Engineer: The target is a helix-turn-helix protein from Pseudomonadaceae: MNISQMLKALTDGGMSQNEIAKAIGVSQPTIHRALKGSPMLYESGKRIEQLYAERVAGPAAQAAAA

The starting nanobody, numbered sequentially along its chain, is: QVQLQESGGGLVQAGGSLRLSCAAAGRTLSTYAVGWFRQAPGKEREFVGTMAWSTGLAYYADSVKGRFIISRDNAKNTVYLQMNSLKPEDTAVYYCAARNLRDRSNYGFDYWGQGTQVTVSS

Where does it sit?

Analyst: CDR2 lies against target helix residues Gln5 to Asp12 and Tyr52 to Val56. CDR3 reaches the target's Gly13, Gly14, Glu19 and Arg55. All structures and outcomes here are computed predictions, and real binding may differ.

Engineer: What does the trial with Y59Q/R99W/L101D/Y107L do?

Analyst: It ranks far lower, with no reliable pose. It replaces CDR2's Tyr59, which rests on target Ala53 and Ala61, and CDR3's Arg99 and Leu101, which hydrogen-bond to target Arg55. No single mutation can be blamed.

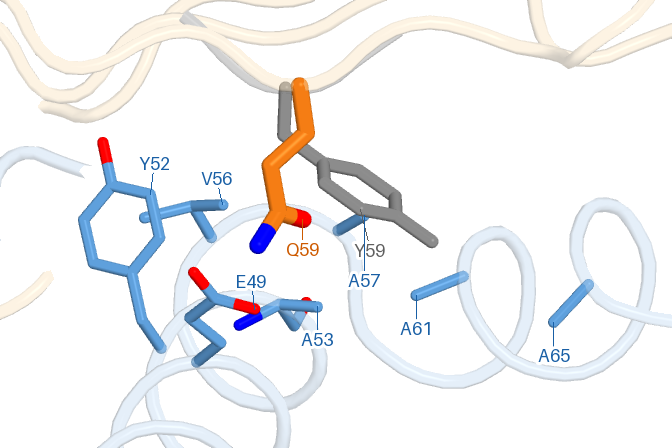
Y59Q overlaid on the earlier pose near target Ala53 and Ala61, with the old side chain gray, the new orange and target residues blue. These views use one predicted model apiece and draw its polar contacts as dashes; a bond that most other predictions lack is treated as absent in the text.

Engineer: And A33R/Y59F/L101A/F109L?

Analyst: This is predicted to destabilize the complex greatly, leaving placement uncertain. CDR1's Ala33 sits against target Val56, where arginine may not fit, and the smaller CDR3 residues may give up packing on Gly13 and Ala57.

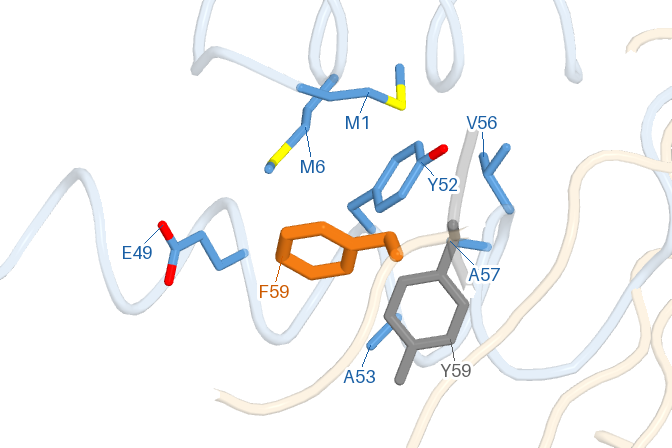
Y59F near target Tyr52, Ala53 and Val56.

Engineer: What about S54G/T55L/Y59L/F109Y?

Analyst: It ranks lower, without a dependable pose. Glycine lacks the hydroxyl that CDR2's Ser54 offers target Asp12, one possible cause among these mutations.

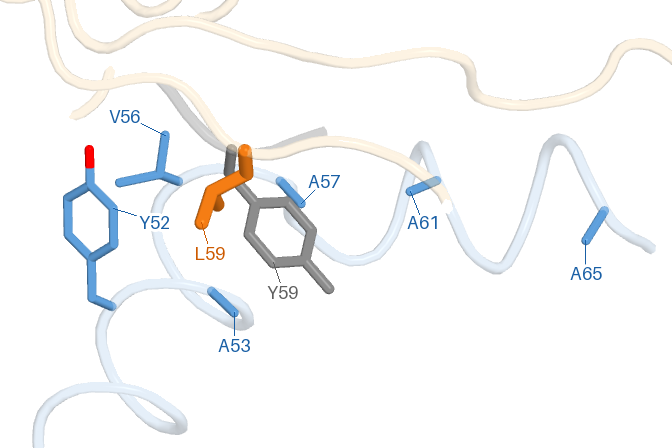
Y59L near target Ala53 and Ala61.

Engineer: How does Y59V/G108Y fare?

Analyst: The modelled interface improves, making this the parent sequence. Val59 keeps target Ala53 and trades Ala61 for Tyr52. In CDR3, Tyr108 packs on target Pro59, where glycine had no steady contact. Rings stack well on proline, but either mutation could explain the gain.

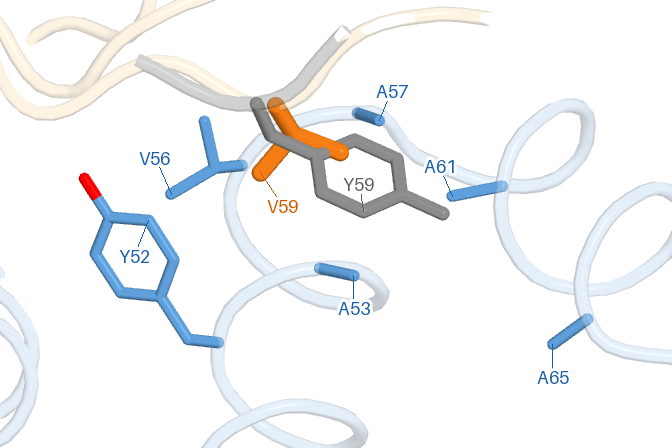
Y59V near target Tyr52 and Ala53.

Engineer: What happens with S54A/T55F/R99N/Y107N?

Analyst: Binding is predicted to weaken sharply, and no clear pose emerges. The replaced side chains include Ser54, bonded to target Asp12, and Arg99 and Tyr107, both bonded to target Arg55 in this parent. Phenylalanine may also crowd target Ala9.

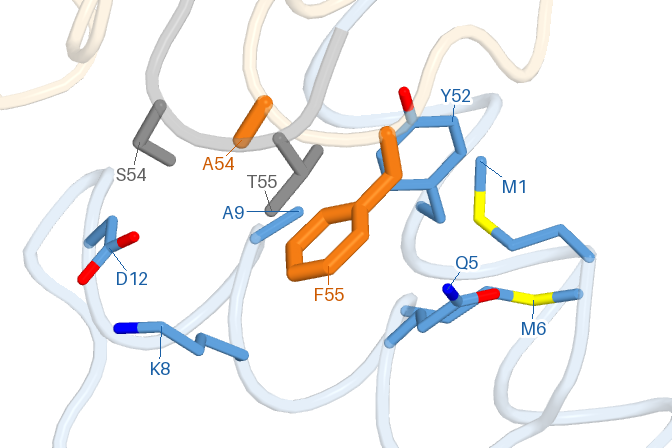
T55F and S54A near target Ala9 and Asp12.

Engineer: And T55V alone?

Analyst: It is predicted to stabilize the complex and becomes the parent sequence. In CDR2, Thr55 packed only on target Ala9, whereas Val55 also reaches Gln5, Lys8 and Tyr52. Swapping a hydroxyl for a methyl preserves the shape and probably suits the nonpolar parts of these residues.

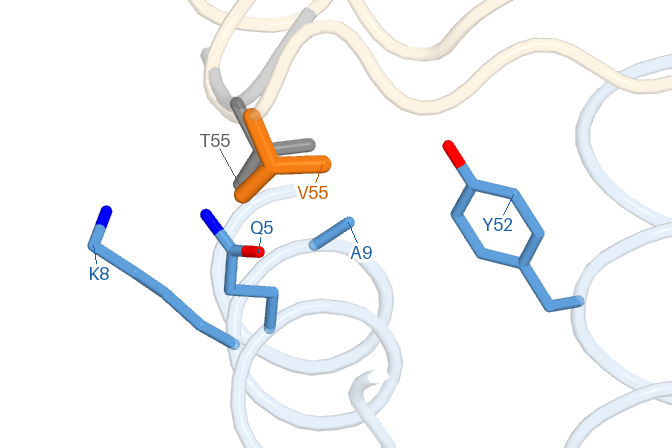
T55V among target Gln5, Lys8, Ala9 and Tyr52.

Engineer: What does V55I/L101F give?

Analyst: The modelled interface deteriorates badly. Ile55 loses target Lys8, and neighbouring Ser54 loses its bond to Asp12. Phe101 keeps the backbone bond to target Arg55 and adds packing there and on Gly13. Extra bulk may displace the loops, though either mutation could be responsible.

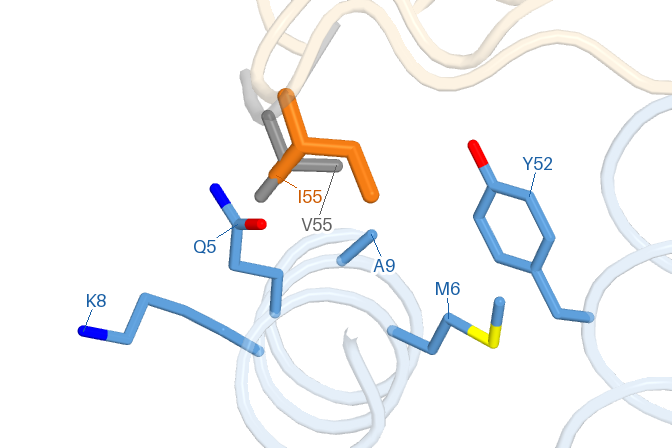
V55I near target Gln5, Lys8, Ala9 and Tyr52.

Engineer: How about T31N/A52S?

Analyst: This ranks lower. CDR1's residue 31 still only grazes target Asp12, and CDR2's Ser52 keeps alanine's packing and backbone bond with target Tyr52. The contacts do not explain the drop.

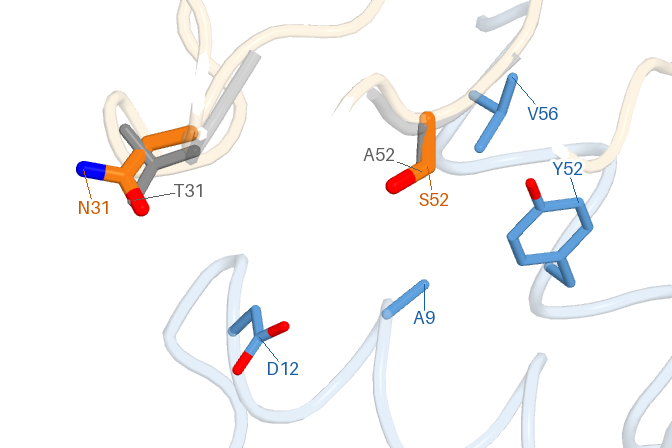
A52S and T31N near target Tyr52 and Asp12.

Engineer: What is the effect of N106S?

Analyst: The ranking is essentially unchanged, so the parent sequence stays. Neither side chain at this CDR3 position steadily touches the target.

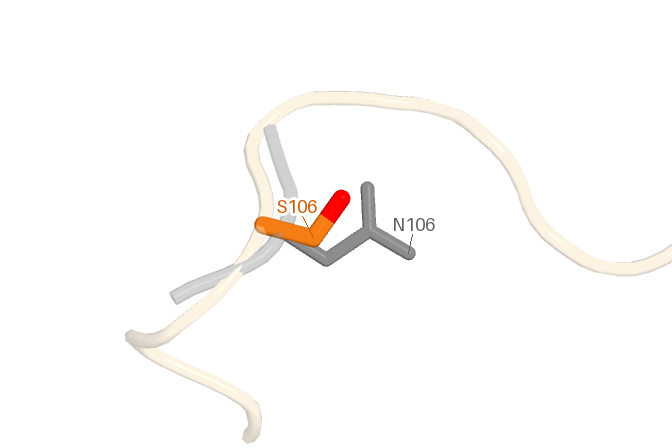
N106S, with no target residue close enough to draw.

Engineer: And the trial with S30N/T31S/R99K/Y107P?

Analyst: It is predicted to bind more tightly and becomes the parent sequence. Lys99 preserves the bond to target Arg55's backbone, Pro107 packs on Pro59 as tyrosine did, and CDR1's Asn30 and Ser31 merely brush Asp12. The binder's Leu101 and Arg102 gain packing on target Gly13 and Gly14, respectively. Proline may steady CDR3, but its effect is not isolated.

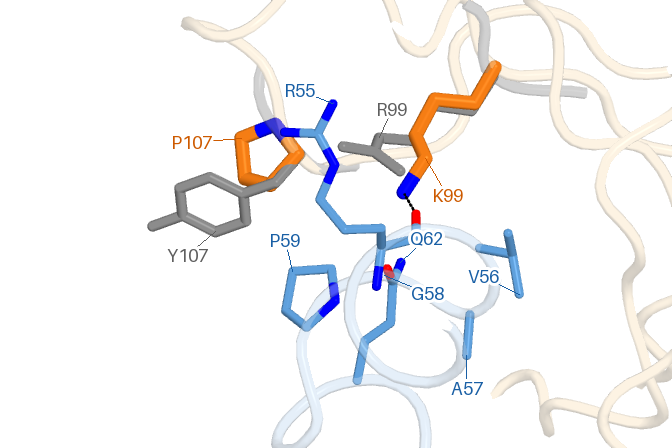
Y107P and R99K near target Arg55 and Pro59.

Engineer: What about N100D/N106S?

Analyst: Predicted binding stays about level, and neither mutation is kept. Both CDR3 positions lack steady target contacts before and after, although Lys99 loses its bond to target Arg55.

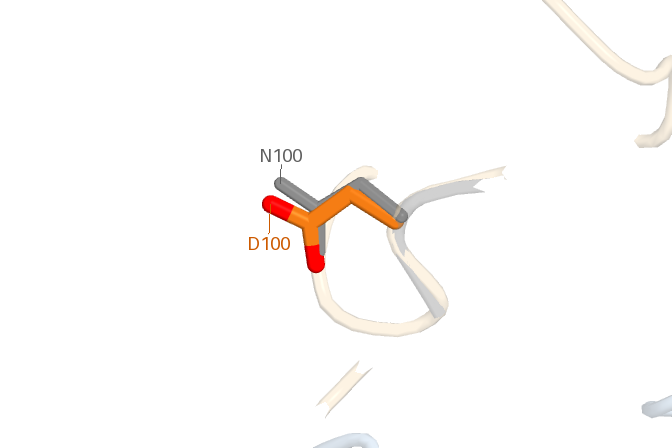
N100D, with no target residue close enough to draw.

Engineer: How does L101K/R104I do?

Analyst: It ranks far lower, with no trustworthy pose. Isoleucine cannot reproduce Arg104's salt bridge with target Glu19 or its bond to Gly14's backbone. Lys101 may also bring unwelcome positive charge near target Arg55.

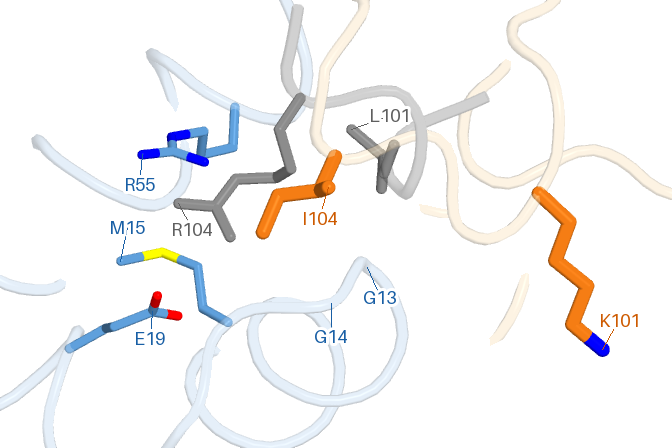
R104I and L101K near target Gly13, Glu19 and Arg55.

Engineer: And S31R/M51H/K99Y/R102Y?

Analyst: These are predicted to weaken binding greatly, and the pose is unresolved. The binder's Ser31 and Met51 hardly touch the target, but Lys99 and Arg102 bond to the backbone of target Arg55 and Asp12, respectively. Rigid tyrosines may be poor substitutes for these flexible donors.

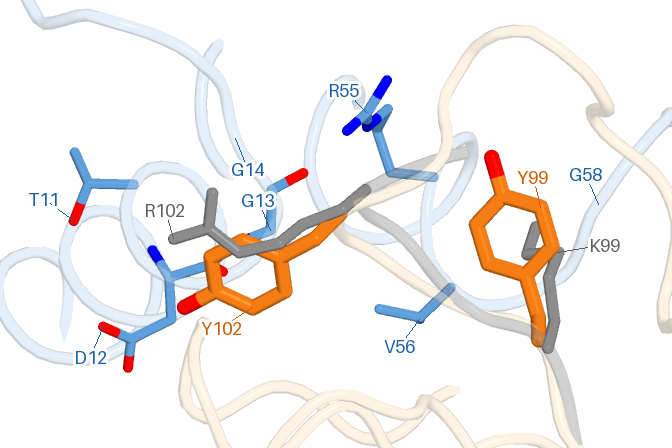
R102Y and K99Y overlaid on the earlier pose near target Asp12, Gly13 and Arg55.

Engineer: What comes of S31A/L101V?

Analyst: The variant is predicted to bind more weakly. Val101 retains the backbone bond to target Arg55 but loses Gly13, perhaps because it is shorter. Arg102 loses packing on target Gly14, and Ala31 loses the faint contact with Asp12.

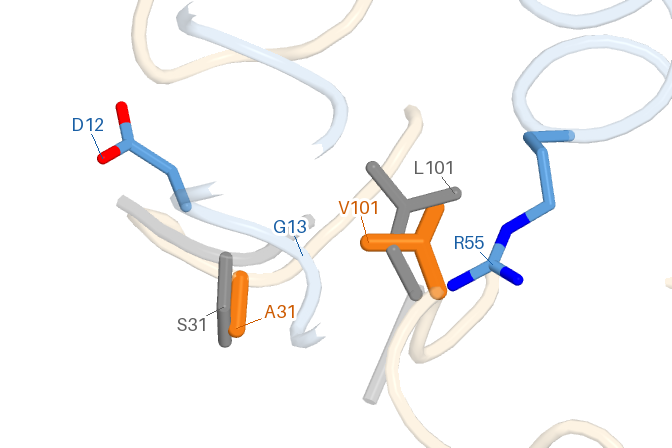
L101V and S31A near target Asp12, Gly13 and Arg55.

Engineer: What about T50Q/A52Y/V55F/F109H?

Analyst: The modelled interface deteriorates severely, leaving no credible pose. Large rings replace the binder's Ala52 and Val55, which nestle against target Tyr52, so crowding is plausible. Thr50's bond to target Val56 and Phe109's packing on Ala57 are also at risk.

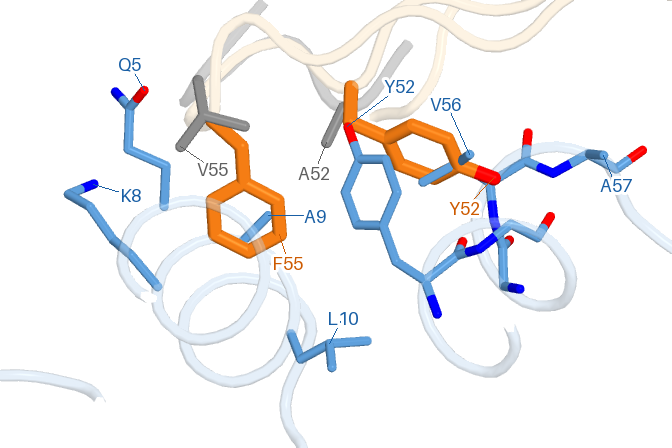
A52Y and V55F overlaid on the earlier pose near target Ala9 and Tyr52.

Engineer: And A33D/A52K?

Analyst: The pair ranks far lower, with placement uncertain. These binder alanines pack on target Val56 and Tyr52, respectively, and burying charges there is probably costly.

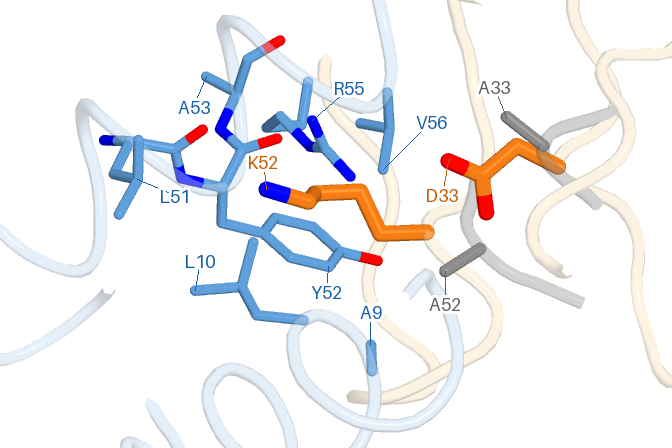
A52K and A33D overlaid on the earlier pose near target Tyr52 and Val56.

Engineer: Which design is best overall?

Analyst: The one carrying S30N/T31S/T55V/Y59V/R99K/Y107P/G108Y. It ranks far higher than the start, with moderate confidence in its predicted interface. Its sequence is: QVQLQESGGGLVQAGGSLRLSCAAAGRTLNSYAVGWFRQAPGKEREFVGTMAWSVGLAVYADSVKGRFIISRDNAKNTVYLQMNSLKPEDTAVYYCAAKNLRDRSNPYFDYWGQGTQVTVSS

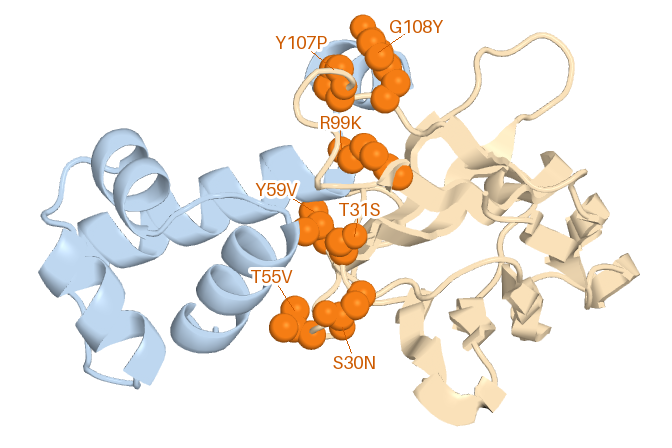
The final complex, with the target pale blue, the binder pale orange and side chains differing from the start as orange spheres.

Engineer: What does this target want from a binder?

Analyst: The predictions favor compact nonpolar side chains against its helices: binder Ala33, Ala52, Val55 and Val59, around target Ala9, Tyr52 and Val56. Only Val55's benefit is isolated. Binder Thr50 and Ser54 supply hydroxyls for target Val56's backbone and Asp12.

In CDR3, they favor Leu101 on target Gly13, Pro107 and Tyr108 on Pro59, and Phe109 on Ala57. Long, positively charged side chains suit binder positions 99, 102 and 104, where they reach the target's backbone and, from 104, Glu19. Binder positions 100 and 106 appear tolerant.

Although the evidence comes from combined mutations, the predictions argue against bulk or charge at binder positions 33 and 52, anything larger than valine at 55, and replacing Ser54, Leu101, Arg102 or Arg104.